The target is a plasmid pRiA4b ORF-3 family protein from Bradyrhizobium.

Target sequence: MSLNTTAVRVKVILKEVKPEVMRRLVVPVTLRLDRLHLTLQAAFGWTNSHLFEFLAGEGRWGIPDSDGDFGPQPIDARKARLSDVVRETGAKTIHYLYDFGDSWDHVIKLEKWFENTTD

Starting antibody Fv, with the heavy and light chains each numbered sequentially: VH: EVQLVESGGGLVQPGRSLRLSCTASGFTFSDYRMSWVRQAPGKGLEWVAEIRSKADNYHTEYAESVKGRFTISRDDSKSIVYLQMNSLRTEDTALYYCTRPKEFPIVVDGLSIYYMDVWGKGTTVTVSS VL: DIQMTQSPSSVSASVGDRVTITCRASQSILASLNWYQQKPGKAPKLLIYAWLYLQSGVPSRFSGSGSGTDFTLTISSLQPEDFASYFCQQYTRNTWTFGGGTKVEME

Every structure and every change in binding described here is computed, not measured.

## Mutant 1: heavy 109 and light 53

Following heavy Asp109→Gly and light Tyr53→Trp, the antibody is predicted to bind less tightly. Asp109 starts out with a salt bridge to target Arg23 and hydrogen bonds to the target's Arg24 backbone. Tyr53 rests against target Arg35 and Leu38 and hydrogen-bonds to Thr39 and the Arg35 backbone.

The mutant has no reliable pose. Glycine removes a charge and tryptophan may crowd the target helix, but neither can be blamed alone. The starting design remains the parent sequence.

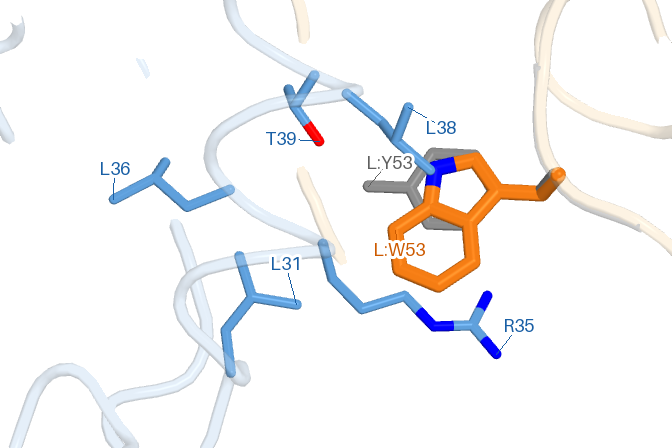
Light Tyr53→Trp overlaid on the parent pose, with the old side chain gray, the new one orange, and target Leu31, Arg35, Leu36, Leu38 and Thr39 blue. The close-ups each come from a single predicted structure, whose polar contacts are dashed; the description keeps to bonds found in a majority of the models.

## Mutant 2: heavy 108

Against the parent sequence, heavy Val108→Arg likely loses on predicted binding, and it is dropped. This CDR-H3 valine makes a hydrophobic contact with Leu25 on a target strand. The arginine cannot be placed with confidence, but a long, charged side chain is plausibly a poor partner for leucine.

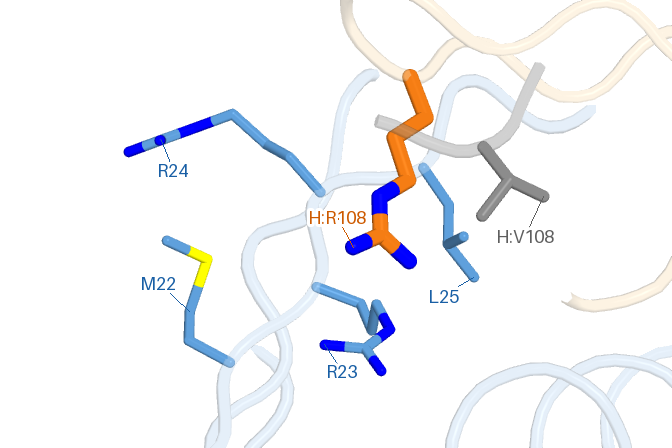
Heavy Val108→Arg overlaid on the parent pose, beside target Met22, Arg23, Arg24 and Leu25.

## Mutant 3: heavy 106

The computed binding call for heavy Ile106→Val is a large gain. Isoleucine at this CDR-H3 position touches target Val27, Leu31 and Thr39, while valine touches Leu25 and Thr39. Valine keeps the branched, hydrophobic shape with one carbon less, which may let the loop settle better between the target's strand and helix. This mutant becomes the parent sequence.

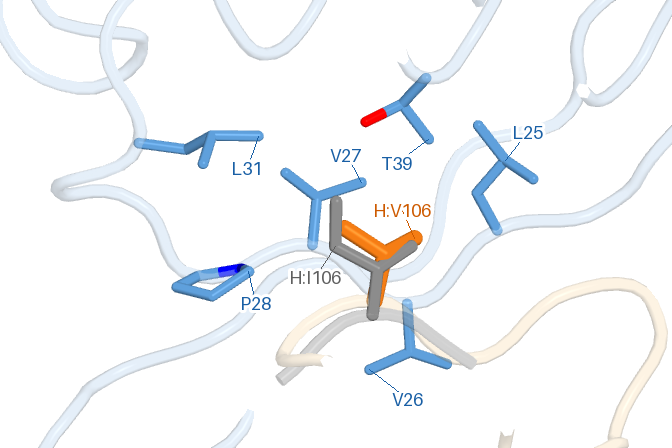
Heavy Ile106→Val among target Leu25, Val26, Val27, Pro28, Leu31 and Thr39.

## Mutant 4: light 49

For light Tyr49→Trp, the predicted call is worse. This framework tyrosine hydrogen-bonds to target Arg35 in the parent sequence, whereas tryptophan only grazes that residue. Losing the hydroxyl is the likely cost. Heavy Phe104 picks up a contact with target Leu31, apparently too little to compensate, so Tyr49 stays.

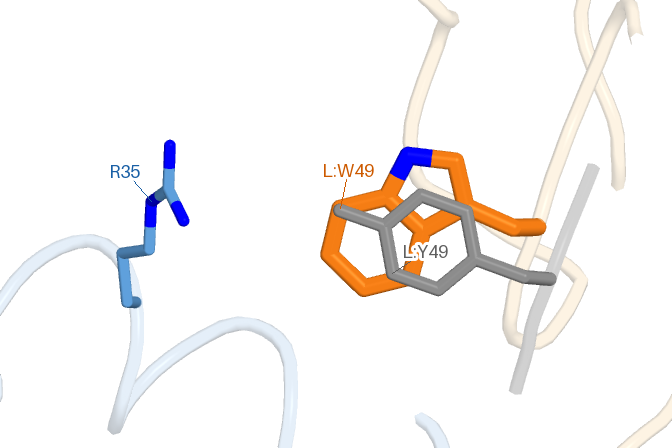
Light Tyr49→Trp next to target Arg35.

## Mutant 5: heavy 104 and 108

With heavy Phe104→Ile and heavy Val108→Ile present, modelled binding appears greatly diminished. In the parent sequence, Phe104 just brushes target Thr39 and Val108 sits against target Leu25. The mutant gives no dependable pose. The phenyl ring might support the shape of CDR-H3, or position 108 might have little spare room, but the effects cannot be separated. Neither swap is kept.

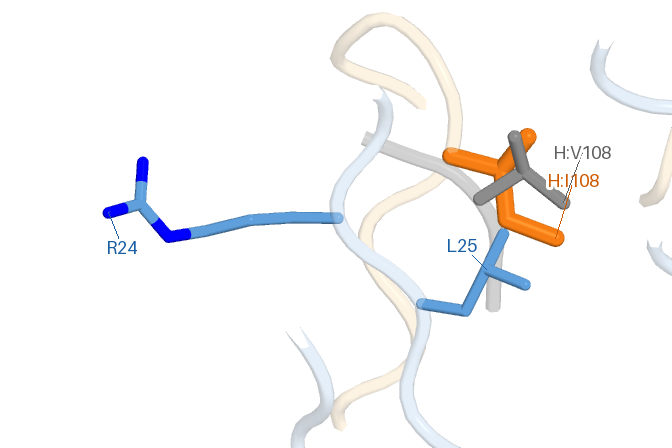
Heavy Val108→Ile beside target Arg24 and Leu25.

## Mutant 6: light 31

Think of light Ala31→Leu as roughly neutral for predicted binding. The CDR-L1 alanine has no consistent target contact, and leucine reaches Ala42 on the target helix. Meanwhile, heavy Val108 loses its contact with target Leu25, so the changes may cancel. The parent sequence keeps alanine.

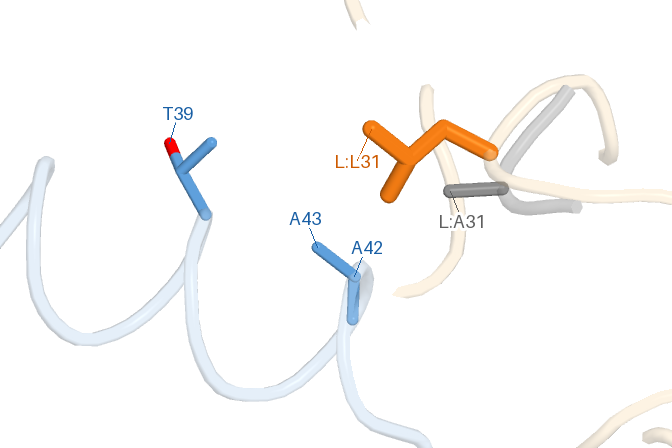
Light Ala31→Leu near target Thr39, Ala42 and Ala43.

## Mutant 7: heavy 109

Following heavy Asp109→Tyr, the antibody is expected to bind far less tightly. In the current parent sequence, the aspartate lies against target Arg23 and hydrogen-bonds to the target's Arg24 backbone. No trustworthy pose emerges with tyrosine. A small, acidic side chain probably suits this arginine-bearing stretch better than a bulky neutral ring, and Asp109 is retained.

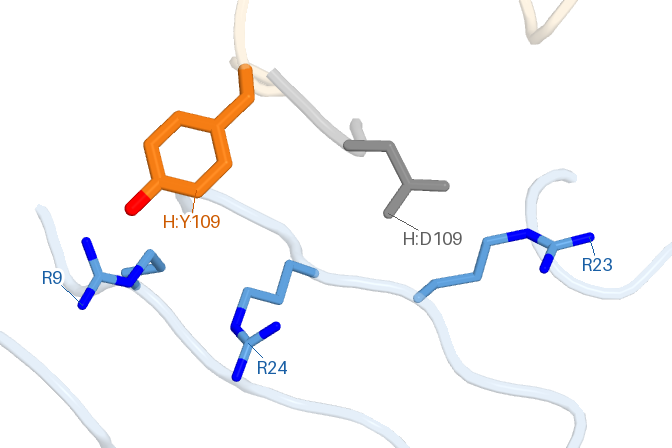
Heavy Asp109→Tyr overlaid on the parent pose, with target Arg9, Arg23 and Arg24.

## Mutant 8: heavy 105

Against the parent sequence, heavy Pro105→Ile likely loses heavily on computed binding. The proline nestles against target Pro28, while the mutant's placement is uncertain. Isoleucine is also nonpolar, so the missing ingredient may be proline's compact ring and the restraint it puts on the CDR-H3 backbone. The swap is discarded.

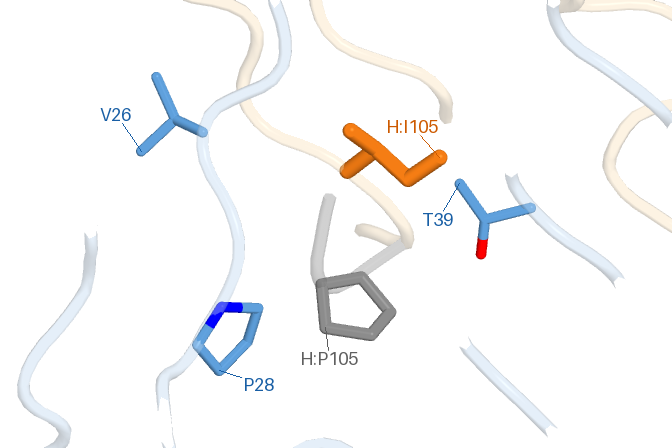
Heavy Pro105→Ile overlaid on the parent pose, with target Val26, Pro28 and Thr39.

## Mutant 9: light 49

The predicted binding call for light Tyr49→Val is a large loss, so tyrosine stays. There is no reliable structure to inspect, but valine's short, nonpolar side chain cannot reproduce the hydrogen bond to target Arg35. Together with the tryptophan mutant, this suggests that both reach and a well-placed polar tip matter.

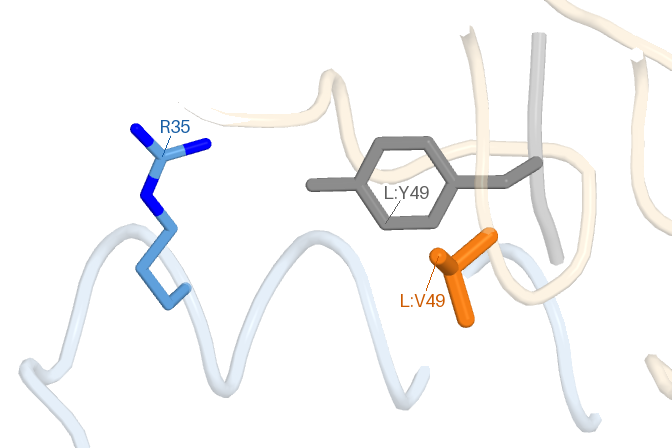
Light Tyr49→Val with target Arg35.

## Mutant 10: heavy 107 and light 53

For heavy Val107→Ile together with light Tyr53→Phe, the predicted call is better. Like valine, Ile107 leans on target Val26 and pairs with it through a main-chain hydrogen bond. In CDR-L2, Phe53 gives up tyrosine's hydrogen bonds to target Arg35 and Thr39 but still lies across Arg35, Leu38 and Thr39.

The hydroxyl therefore looks dispensable in this combination. Isoleucine may cover target Val26 more fully, or the plain ring may fit the helix better, but neither swap is tested alone. Both enter the parent sequence.

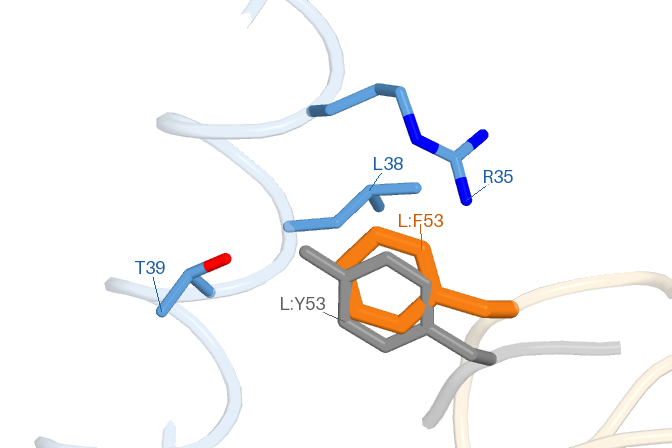
Light Tyr53→Phe beside target Arg35, Leu38 and Thr39.

## Mutant 11: light 51

In the presence of light Trp51→Val, modelled binding appears enhanced. Both side chains contact target Ala42 from CDR-L2, and with valine in place, light Ala31 meets Ala42 as well. Removing the bulky indole may let the light chain sit closer to the helix. Val51 is carried forward.

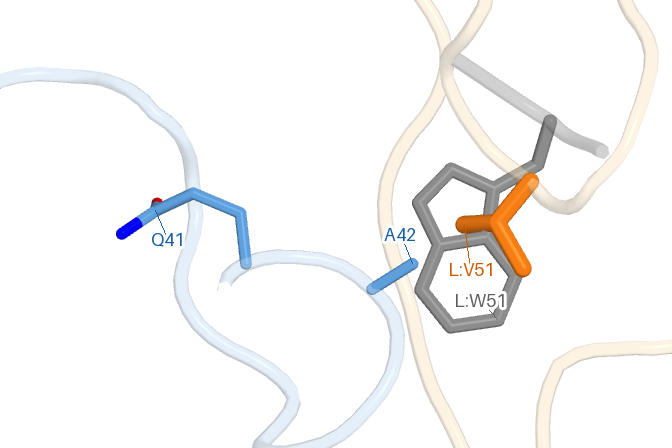
Light Trp51→Val beside target Gln41 and Ala42.

## Mutant 12: light 49

Think of light Tyr49→Asp as a downgrade to predicted binding. An acid near target Arg35 sounds attractive, but aspartate loses tyrosine's hydrogen bond and finds no lasting target contact, probably because it is too short. Light Leu52 also comes away from target Leu38. The parent sequence is unchanged.

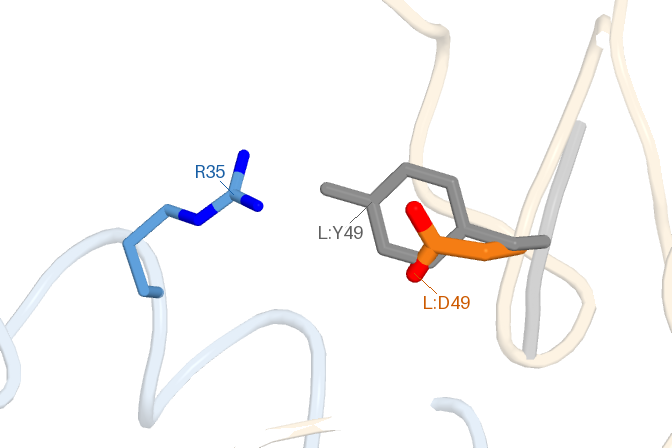
Light Tyr49→Asp with target Arg35.

## Mutant 13: heavy 110

Following heavy Gly110→Tyr, the antibody is predicted to bind less tightly, and glycine is kept. Either residue only skims target Arg24, so the contacts do not explain the result. Glycine may allow a CDR-H3 backbone shape that tyrosine adopts less easily.

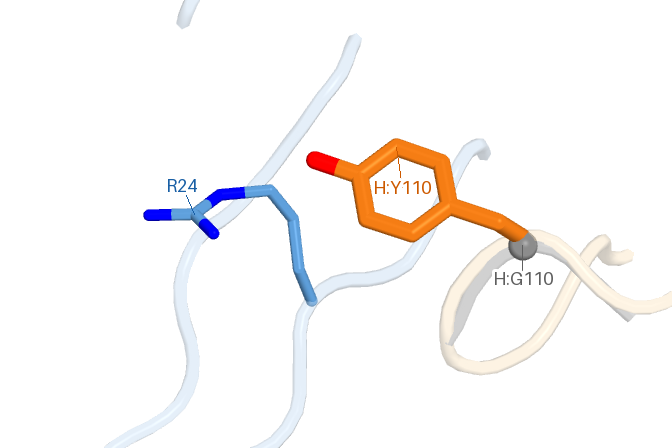
Heavy Gly110→Tyr near target Arg24.

## Mutant 14: heavy 107

Against the parent sequence, heavy Ile107→Tyr likely loses by a wide margin on predicted binding. Both the main-chain hydrogen bond and the packing with target Val26 persist, leaving no obvious cause among the contacts. The site may prefer compact aliphatic residues such as valine and isoleucine over a large ring. Ile107 stays.

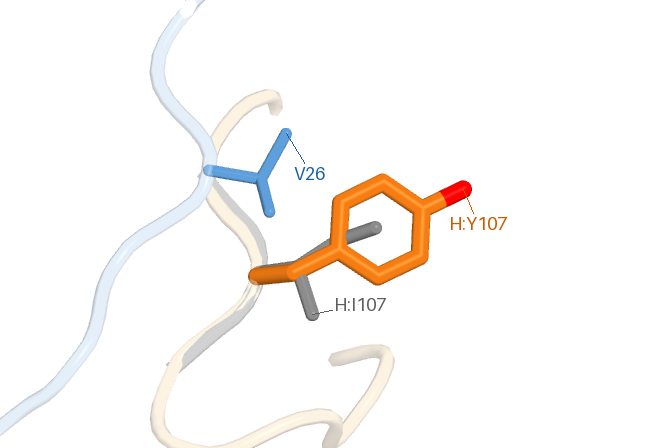
Heavy Ile107→Tyr beside target Val26.

## Mutant 15: heavy 105

The computed binding call for heavy Pro105→Asp is a large loss, and the swap is dropped. Aspartate still touches target Pro28, as proline does, but brings a charge to a nonpolar contact. Since uncharged isoleucine also fares badly, losing proline's shape and rigidity is the more plausible shared cause.

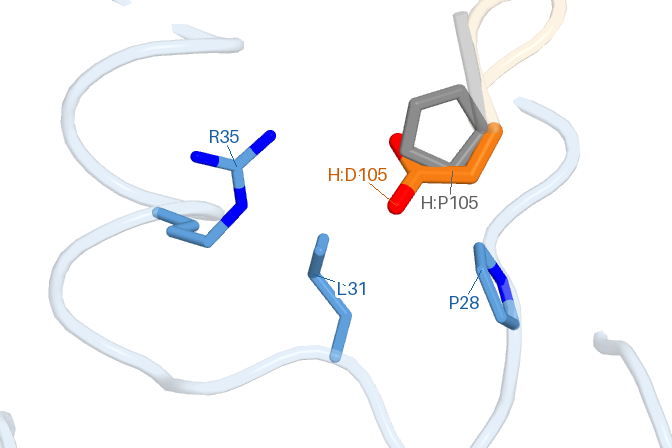
Heavy Pro105→Asp with target Pro28, Leu31 and Arg35.

## The resulting design

The best of the series is mutant 11, carrying heavy Ile106→Val, heavy Val107→Ile, light Trp51→Val and light Tyr53→Phe. Its predicted binding is far better than that of the starting design, and its interface is modelled with confidence.

Final sequence: VH: EVQLVESGGGLVQPGRSLRLSCTASGFTFSDYRMSWVRQAPGKGLEWVAEIRSKADNYHTEYAESVKGRFTISRDDSKSIVYLQMNSLRTEDTALYYCTRPKEFPVIVDGLSIYYMDVWGKGTTVTVSS VL: DIQMTQSPSSVSASVGDRVTITCRASQSILASLNWYQQKPGKAPKLLIYAVLFLQSGVPSRFSGSGSGTDFTLTISSLQPEDFASYFCQQYTRNTWTFGGGTKVEME

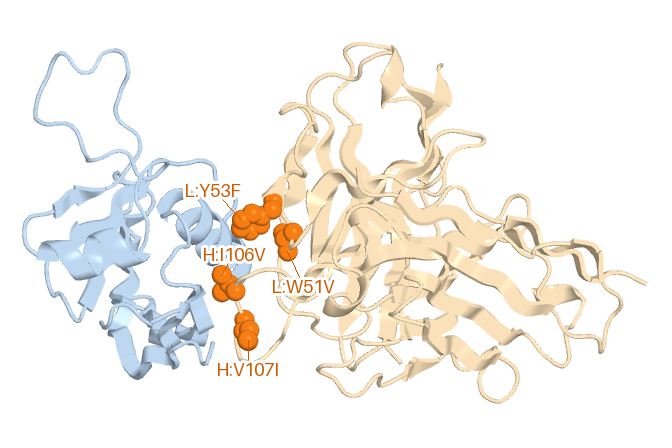
The whole final complex, with the target pale blue, the antibody pale orange, and side chains that differ from the start as orange spheres.

## What this target wants

Along the target strand from Arg23 to Pro28, the predictions favor a CDR-H3 that combines backbone pairing with compact hydrophobic side chains. Heavy Pro105 meets target Pro28, heavy Val106 fits among target Leu25, Val27 and Thr39, heavy Ile107 pairs with target Val26, and heavy Val108 covers target Leu25. An acid completes the stretch, with heavy Asp109 forming a salt bridge to target Arg23 and hydrogen bonds to the Arg24 backbone.

On the target helix, they favor mostly nonpolar light-chain contacts. Light Ala31 and Val51 meet target Ala42, light Leu52 touches target Leu38, Gln41 and Ala42, and light Phe53 lays its ring over target Arg35, Leu38 and Thr39. The polar exception is light Tyr49, which hydrogen-bonds to target Arg35 and outperforms every replacement tried.

The predictions argue against replacing heavy Pro105 or light Tyr49, putting tyrosine at heavy 107, 109 or 110, or putting arginine at heavy 108. At heavy 106 and light 51, they prefer valine to the larger starting residue.